# Substitutions in a nanobody modelled against a bacterial Sel1 repeat protein

The target, a bacterial Sel1 repeat family protein: MNETPSPRPLSQAGEEDKTRLLPPAGEERVEKFRATLVGSEPPAGASLALQTLWWEAKGDWQKAHACAQKDEGLTGSIVHAYLHRKEGDLSNARYWYNRAGRPPVEGPFEDEWAALAAELLSA

The starting binder, a nanobody (VHH): QLQLVESGGGLVQAGGSMRLSCAASRNIPNLITGWHRQAPGKQRELVAKIYYFLPDYADSVKGRFTISRDNTKNTVYLQMNSLKVEDTAVYYCAAKRASSDKYYWGQGTQVTVSS

Structure prediction before any mutation:
């Protein structure tokens, strides 16, 4: 029989986060995806948007950009925005964020990469 | 506009260790950074590079050299252990954007390994 670890936040007053023994499922998926970067090819079955992130992390801009261009939907637009923000073409990045229906992202590139990966892996 | 300044080179005996540093004049976290070397009469060759958290090494230095990067100091390091006479070369710090073929180079630092 499964038992829930005891205290969980139940109200605003006195709420405390409980230390987890395992990472959240989203973080675990991102770390598993990140671990595939030791290989020479993206994981089999990865979406074009995931392949965009994969090739960018390998430092292969041209392959990353080609994958983003092939994805004509919203997920292609958001990873396309990421690529242009990272290269410093902020006007082009804003175009693609707008096309994705999202506000421009600021802050560390590695945080955006991880957030996008988490989102795309959960879809 | 990016300036790269190497330091740490010099003379060392075979089997010894040396650490090279490369200070960048601006933030480097989104650049591919690394080290190349050129021995007398030879072509410049890649030694090691690092992009974010992924290092990559030439086969001739794997297991002996370690590249690392401190983004808060905009500095790239090359730790060279178990040095051999054939490691003697001018070592150049290099950087580029992944989206570009343009390299930025430092002026180089001499490493001489004596037997």
């Amino acid at each position: 029989m499964n038992e829930t670890p005891s205290p969980r936040p139940l109200s605003q007053a006195g709420e405390e986060d409980k230390t987890r023994l395992l990472p959240p499922a989203g973080e675990e998926r991102v770390e598993k995806f990140r671990a595939t970067l030791v290989g020479s090819e993206p994981p089999a079955g990865a979406s074009l948007a995931l392949q965009t992130l994969w090739w960018e992390a390998k430092g292969d801009w041209q392959k990353a950009h080609a994958c983003a261009q092939k994805d004509e939907g919203l997920t292609g637009s958001i990873v396309h925005a990421y690529l242009h923000r990272k290269e410093g073409d902020l006007s082009n990045a804003r175009y693609w964020y707008n096309r994705a229906g999202r506000p421009p992202v600021e802050g560390p590139f590695e945080d955006e990469w991880a957030a996008l990966a988490a989102e795309l892996l959960s879809a | 506009q990016l300036q790269l300044v190497e330091s740490g080179g010099g003379l060392v005996q075979a089997g010894g260790s040396m650490r090279l540093s490369c200070a960048a004049s601006r933030n480097i976290p989104n650049l591919i950074t690394g080290w190349h070397r050129q021995a007398p009469g030879k072509q410049r060759e890649l030694v090691a590079k690092i992009y974010y958290f992924l290092p990559d090494y030439a086969d001739s230095v794997k297991g002996r050299f370690t590249i690392s990067r401190d983004n808060t100091k905009n500095t790239v390091y090359l730790q060279m252990n178990s040095l051999k006479v054939e490691d003697t070369a001018v070592y150049y710090c290099a950087a580029k954007r992944a989206s570009s073929d343009k390299y930025y180079w430092g002026q180089g630092t001499q490493v001489t390994v004596s037997s």

The site is mostly helical and mixes charged side chains with hydrophobic ones. The binder's CDR1 meets target F109. CDR2 covers target R34 and L37, the stretch from E56 to the loop residue G59, and K86 and E110, while CDR3 reaches G59, W61 and E87. Numbering runs sequentially along each chain and follows no antibody scheme.

All structures, and all verdicts on whether a substitution strengthens, weakens or preserves binding, are computed rather than measured. Each trial modifies the reference, meaning the best design so far, and is compared with it.

## Trial 1: Y51G/Y52M

In CDR2, Y51 hydrogen-bonds to target E56 and K86 and lies across A57, K58 and G59. Its neighbour Y52 bonds to target K86 and touches E110. Replacing both is predicted to impair binding, and the variant has no reliable pose. Glycine probably leaves a gap where the ring lay, though the two effects cannot be separated.

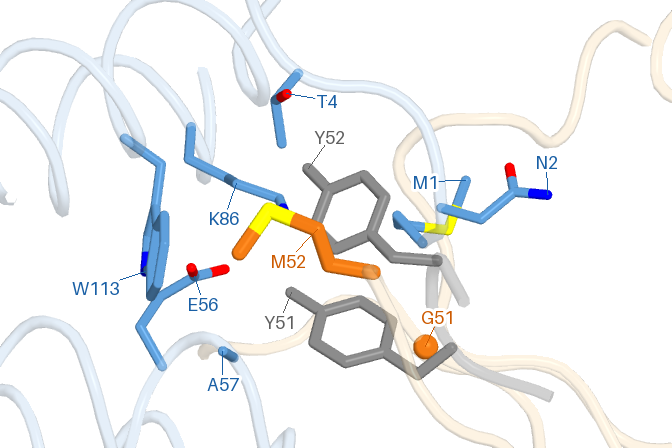
Y51G/Y52M, with old side chains gray, new ones orange and target residues, including E56, A57 and K86, blue. These views use one predicted model apiece and draw its polar contacts as dashes; the description keeps to bonds found in a majority of the models.

## Trial 2: Y51N/A98S

The binder's Y51, which bridges target E56 and K86, changes along with A98, a CDR3 residue resting on target G59. Predicted binding is weaker, and the start remains the reference. The new contacts are uncertain, but asparagine is probably too short to reach the tyrosine's partners.

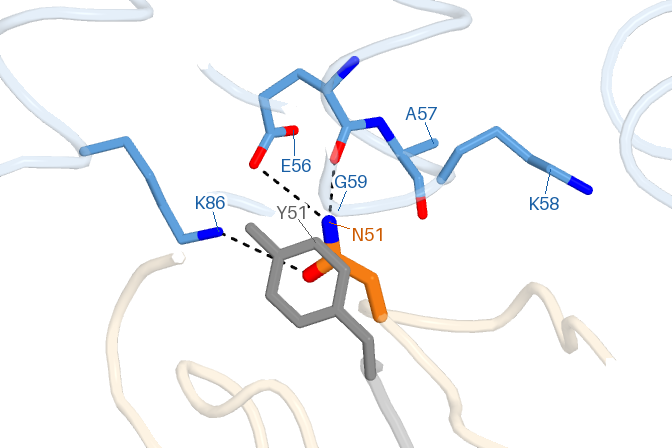
Y51N beside target E56 to G59 and K86.

## Trial 3: N30V/S99D

N30 in CDR1 leans on target F109, while S99 in CDR3 touches target W61 and hydrogen-bonds to E87. The variant is expected to be a weaker binder. It cannot be placed with confidence, although repulsion between the new aspartate and E87 is a plausible contributor.

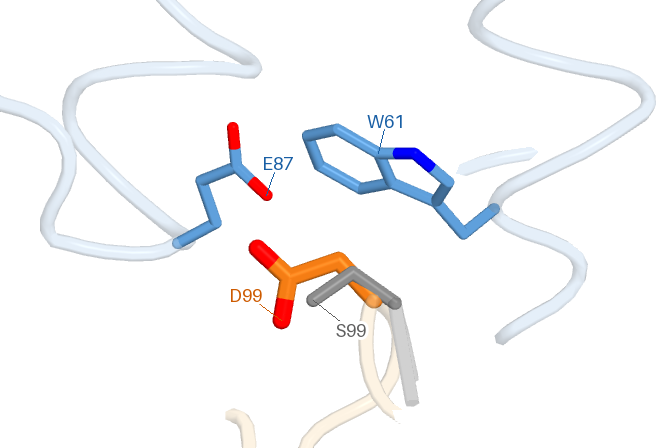
S99D laid onto the reference pose, near target W61 and E87.

## Trial 4: Y51V/R97K

Valine replaces the binder tyrosine spanning target E56 to G59, and lysine replaces CDR3's R97, which only grazes target K86 and E87. The pair is predicted to be harmful. No dependable pose emerges. Since lysine keeps the charge, the lost ring and hydroxyl are the likelier cause.

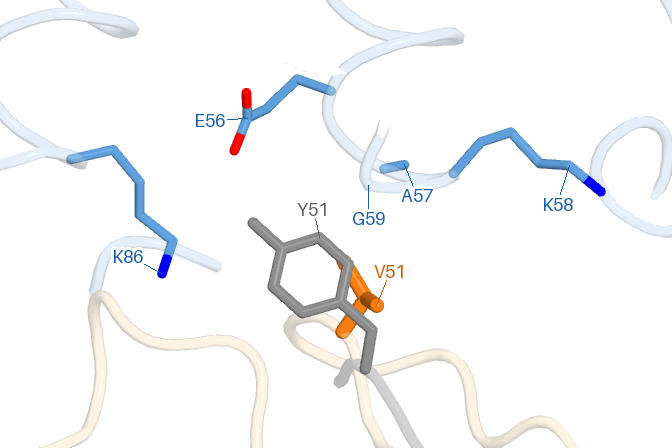
Y51V against target E56, A57, K58, G59 and K86.

## Trial 5: A98S

This substitution adds a hydroxyl to the binder's A98, whose methyl group sits on target G59. It is predicted to impair binding. The serine's position is unresolved, but a close fit against glycine may leave a polar group with neither room nor a partner.

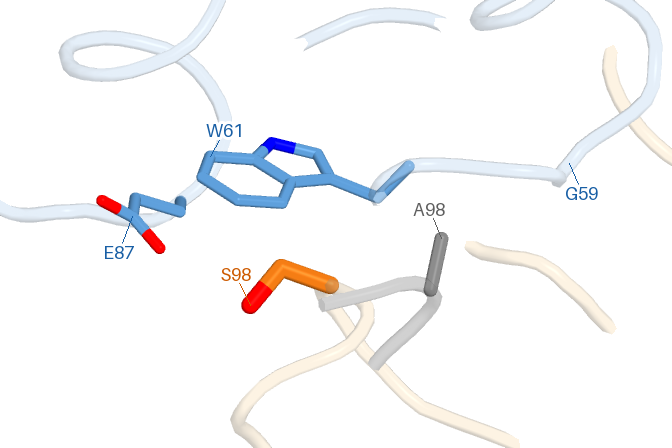
A98S among target G59, W61 and E87.

## Trial 6: N30D

The binder's N30, next to target F109, becomes an acid of nearly the same shape. Predicted binding is weaker, with no trustworthy pose. Because size hardly changes, the likely cost is the added negative charge or the loss of the amide as a hydrogen-bond donor.

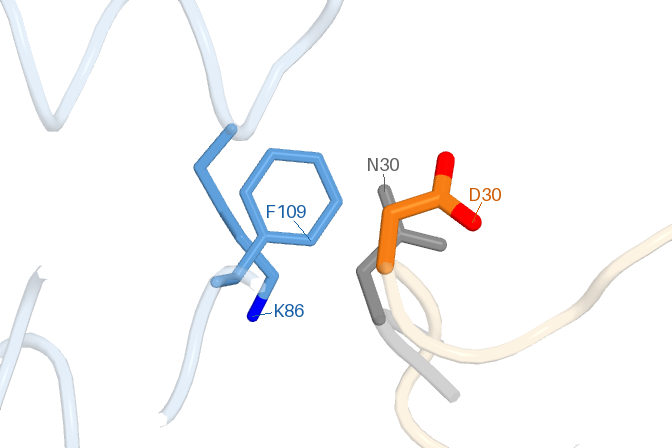
N30D with target K86 and F109.

## Trial 7: Y51G/D56E

Binder Y51, the partner of target E56 and K86, changes together with binder D56, which has no lasting target contact. The result is expected to be a weaker binder. Its geometry is uncertain, but removing the tyrosine probably matters more than lengthening an acid outside the interface.

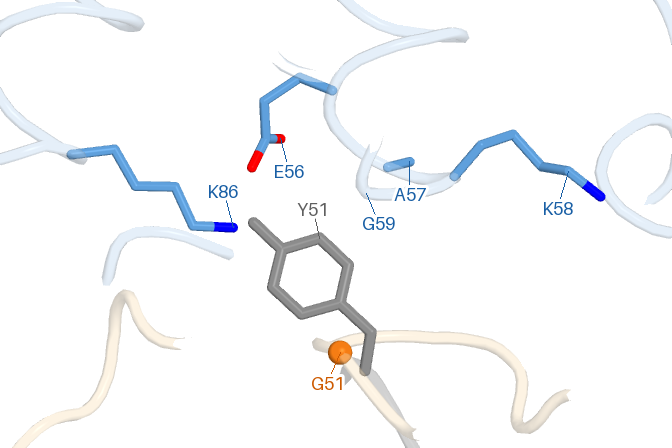
Y51G facing target E56 to G59 and K86.

## Trial 8: L54F/S99R

L54 in CDR2 nestles against target L37 and K58, and binder S99 sits by target W61 and E87. Enlarging both is predicted to impair binding, and no clear pose results. Arginine could in principle pair with E87, but either new side chain may be too bulky.

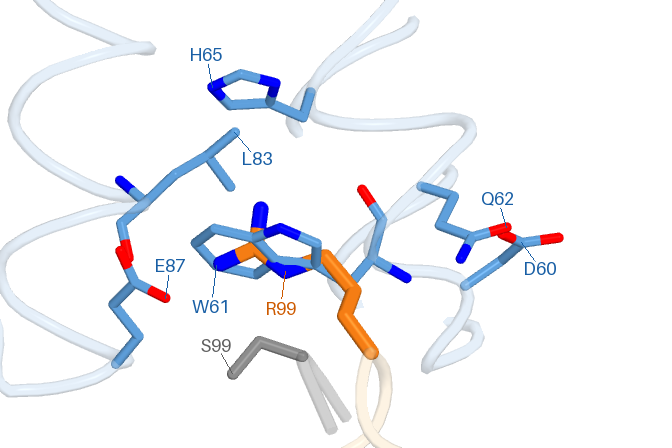
S99R overlaid on the reference pose, with target residues including W61, H65 and E87.

## Trial 9: L54V/A98W

The binder's L54 shrinks beside target L37 and K58, while its A98 grows over target G59. These substitutions are predicted to be harmful. Without a reliable pose the reason is conjecture: tryptophan may crowd the target loop, and valine may fall short of leucine's contacts.

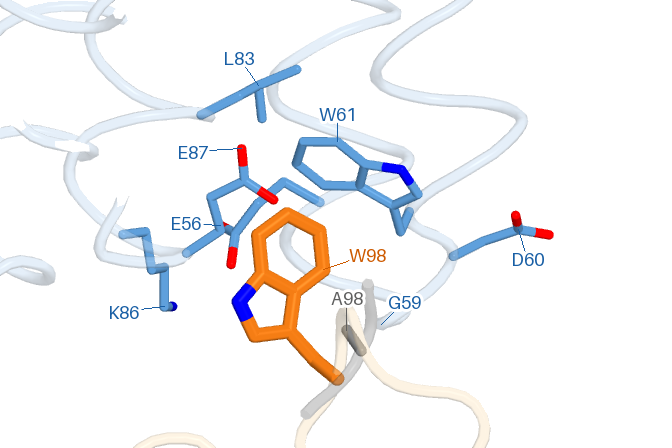
A98W amid target residues including G59, W61, K86 and E87.

## Trial 10: Y51N/K96G

Asparagine replaces binder Y51 between target E56 and K86, and glycine replaces K96, a CDR3 residue with no persistent target contact. Predicted binding is weaker, and the placement is doubtful. Beyond the loss of the tyrosine, glycine might loosen CDR3.

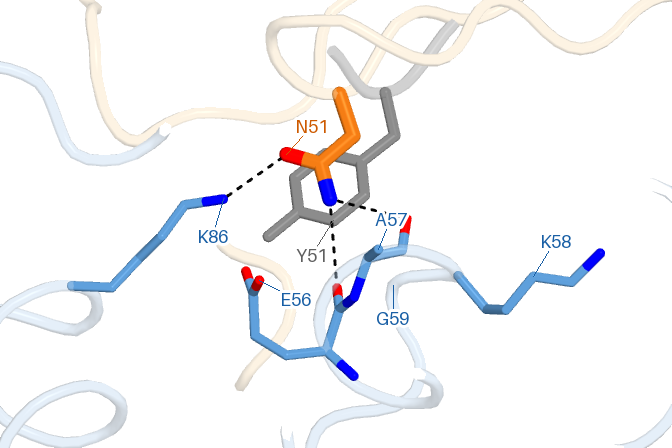
Y51N next to target E56, A57, K58, G59 and K86.

## Trial 11: Y51D/Y52Q

Binder Y51 and Y52, each hydrogen-bonded to target K86, give way to smaller polar residues. The variant is expected to be a weaker binder, so the start is still the reference. No pose is convincing, but aspartate would presumably bring a like charge near target E56 while covering less surface.

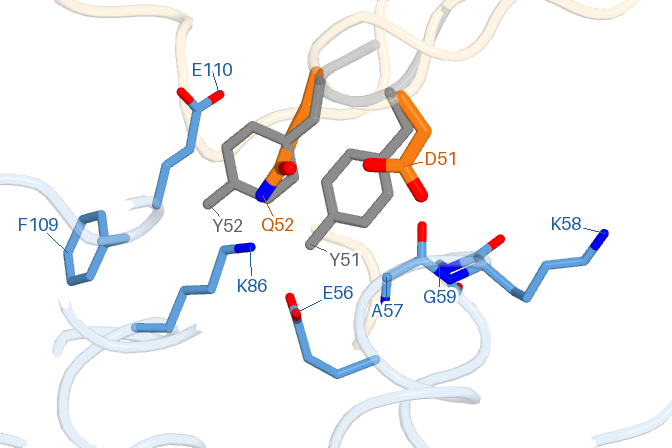
Y51D/Y52Q laid onto the reference pose, near target E56, K86, F109 and E110.

## Trial 12: P29E/Y52I

P29 in CDR1 has no stable contact with the target, whereas binder Y52 engages target K86 and E110. The pair is predicted to improve binding and becomes the reference.

E29 lies against target P108 and F109 and hydrogen-bonds to the backbone of F109 and E110. Backbone amides near the start of a helix often welcome a carboxylate, which may explain the fit. I52 gives up the tyrosine's contacts and touches target A57. Elsewhere, binder Y51 shifts its packing from target A57 to K86, L54 reaches target V38, and R97 bonds to the backbone of target E87. Neither substitution can be credited alone.

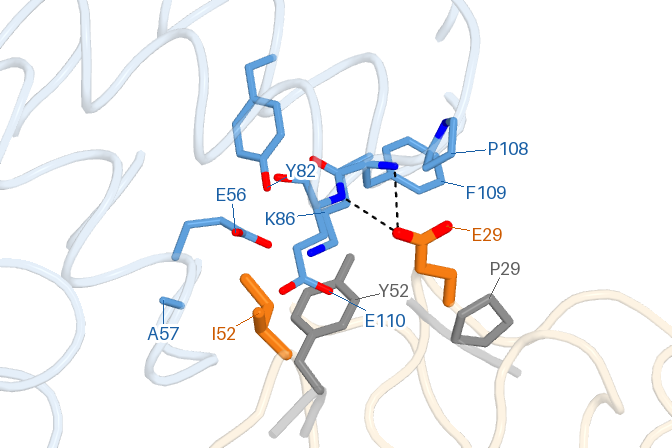
P29E/Y52I with target A57, K86, P108, F109 and E110.

## Trial 13: N30Y

In the new reference, binder N30 fits against target K86 and F109 and hydrogen-bonds to the K86 backbone. With tyrosine there, predicted binding is much weaker. The variant has no credible pose, and the ring probably cannot fit where the short amide reaches the main chain.

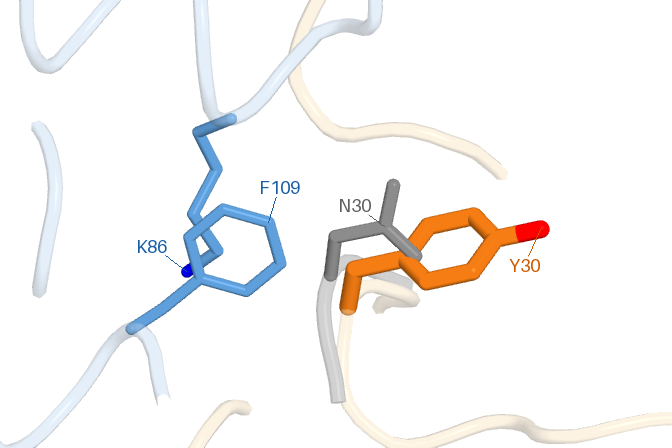
N30Y beside target K86 and F109.

## Trial 14: E29D/A98S

Binder E29, bonded to the backbone of target F109 and E110, is shortened, and binder A98 gains a hydroxyl at target G59. This is predicted to impair binding greatly, and the new contacts cannot be assigned. A98S was unfavorable alone in trial 5, making it a suspect, though the shorter acid may contribute.

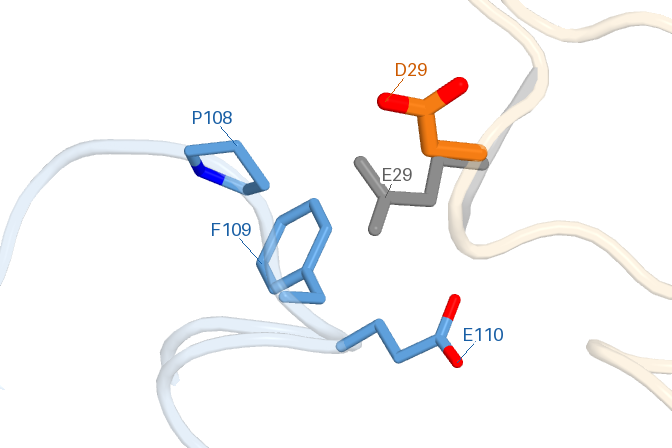
E29D superposed on the reference pose, by target P108, F109 and E110.

## Trial 15: E29D/I52V

The same shortening of binder E29, at target P108 to E110, now accompanies a trim of binder I52, which touches target A57. The variant is expected to be a stronger binder, and both substitutions carry forward.

D29 still touches target F109 but loses the backbone bonds, and V52 only brushes target A57, K86 and E110. Binder Y51 moves its packing from K86 back to A57, and L54 leaves target L37 and V38. These mostly thinner contacts do not explain the gain.

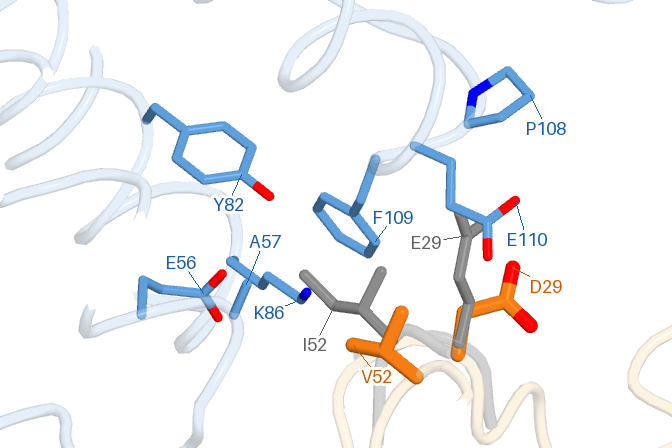
E29D/I52V near target A57, K86 and P108 to E110.

## Trial 16: N30E

Glutamate replaces binder N30, which still touches target F109 and bonds to the K86 backbone. The substitution is predicted to be very harmful, leaving no reliable pose. Like the aspartate, valine and tyrosine tried here, glutamate lacks a side-chain amide, suggesting that the position needs a compact, neutral donor.

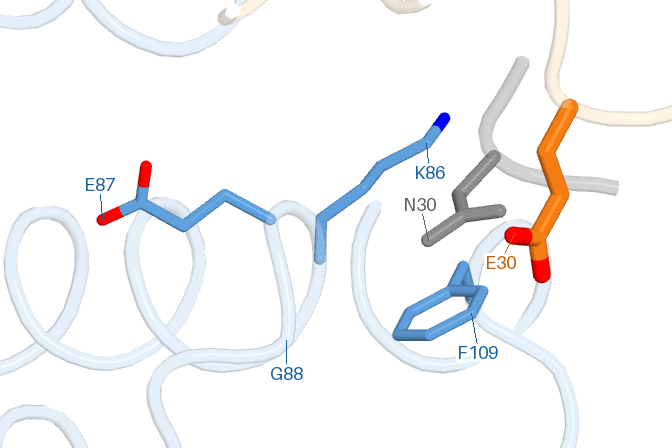
N30E with target K86, E87, G88 and F109.

## Trial 17: R97Q/A98T

Binder R97 lies along target E87 and bonds to its backbone, and binder A98 rests on target G59. With both changed, predicted binding is far weaker. Q97 keeps the backbone bond but loses the packing, T98 still meets G59, and binder D29 parts from target F109. The lost positive charge near E87 or the extra bulk at G59 could be responsible, though the contact changes look modest for so large an effect.

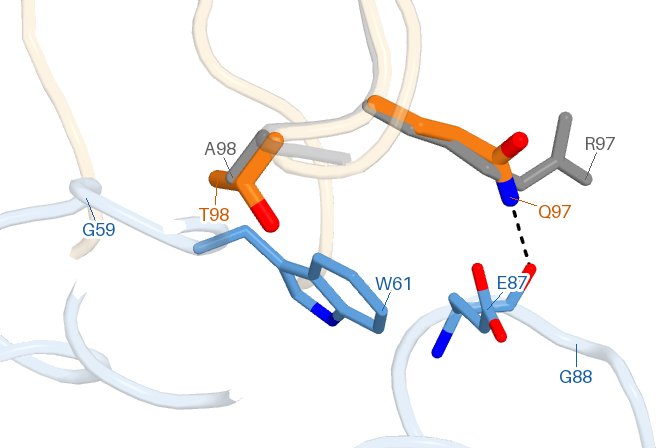
R97Q/A98T against target G59, W61, E87 and G88.

## Trial 18: I32T/Y51V

I32 in CDR1 just skims target G59, while binder Y51 bonds to target E56 and K86 and covers A57 and G59. The variant is expected to be a much weaker binder. The pose shifts, T32 makes no regular contact, and V51 retains only G59. Binder N30 loses its hold on K86, and R97 its packing against target E87, which suggests that the tyrosine helps seat the neighbouring loops.

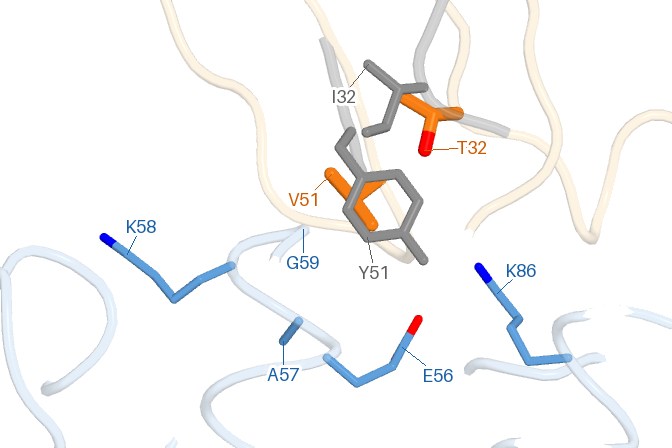
I32T/Y51V beside target E56 to G59 and K86.

## Trial 19: D29E

Binder D29, which touches only target F109, is lengthened to glutamate with V52 in place. This is predicted to improve binding, and the variant becomes the reference. E29 regains target P108 and the backbone bonds to F109 and E110, while binder V52 settles onto target A57 and L54 returns to target L37. The extra methylene probably lets the carboxylate reach the backbone. Since this design differs from that of trial 12 only at position 52, the ranking also favors valine over isoleucine.

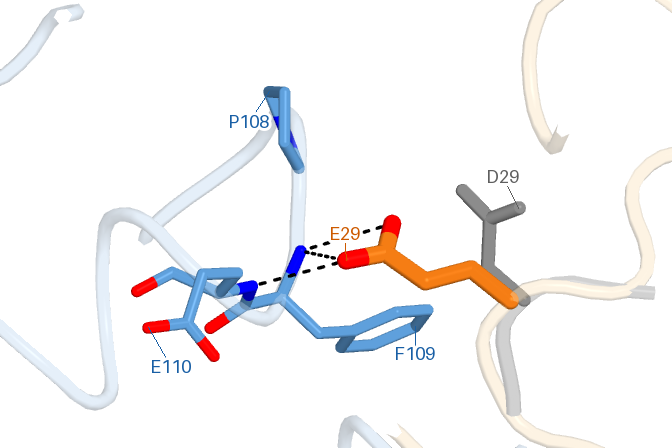
D29E at target P108, F109 and E110.

## The resulting design and what the target wants

The best design overall is the start with P29E/Y52V: QLQLVESGGGLVQAGGSMRLSCAASRNIENLITGWHRQAPGKQRELVAKIYVFLPDYADSVKGRFTISRDNTKNTVYLQMNSLKVEDTAVYYCAAKRASSDKYYWGQGTQVTVSS

Its predicted binding is far stronger than the start's, and its interface is modelled with moderate confidence.

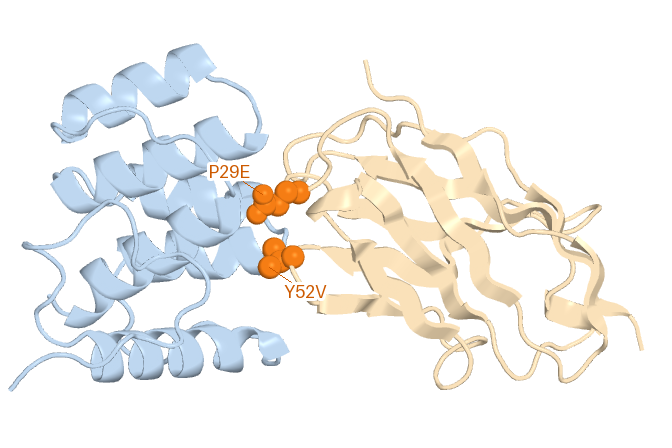
The whole final complex, with the target pale blue, the binder pale orange and the side chains of P29E/Y52V as orange spheres.

In CDR1, the predictions favor side chains that reach the target's backbone: glutamate at 29 for F109 and E110, and asparagine at 30 for K86. Aspartate serves less well at 29, and acids or a bulky ring are disfavored at 30.

In CDR2, they favor tyrosine at 51, bridging target E56 and K86. Every variant with a smaller residue there ranks lower, although each carries a second substitution. Position 52 suits a small hydrophobic residue against target A57. Binder F53 and L54 cover target L37, but F53 is never varied and L54 never alone.

In CDR3, the predictions favor alanine at 98 against target G59, where even serine is unwelcome. They also favor keeping R97 and S99 around target E87 and avoiding a charged residue at 99, though that evidence comes only from paired substitutions.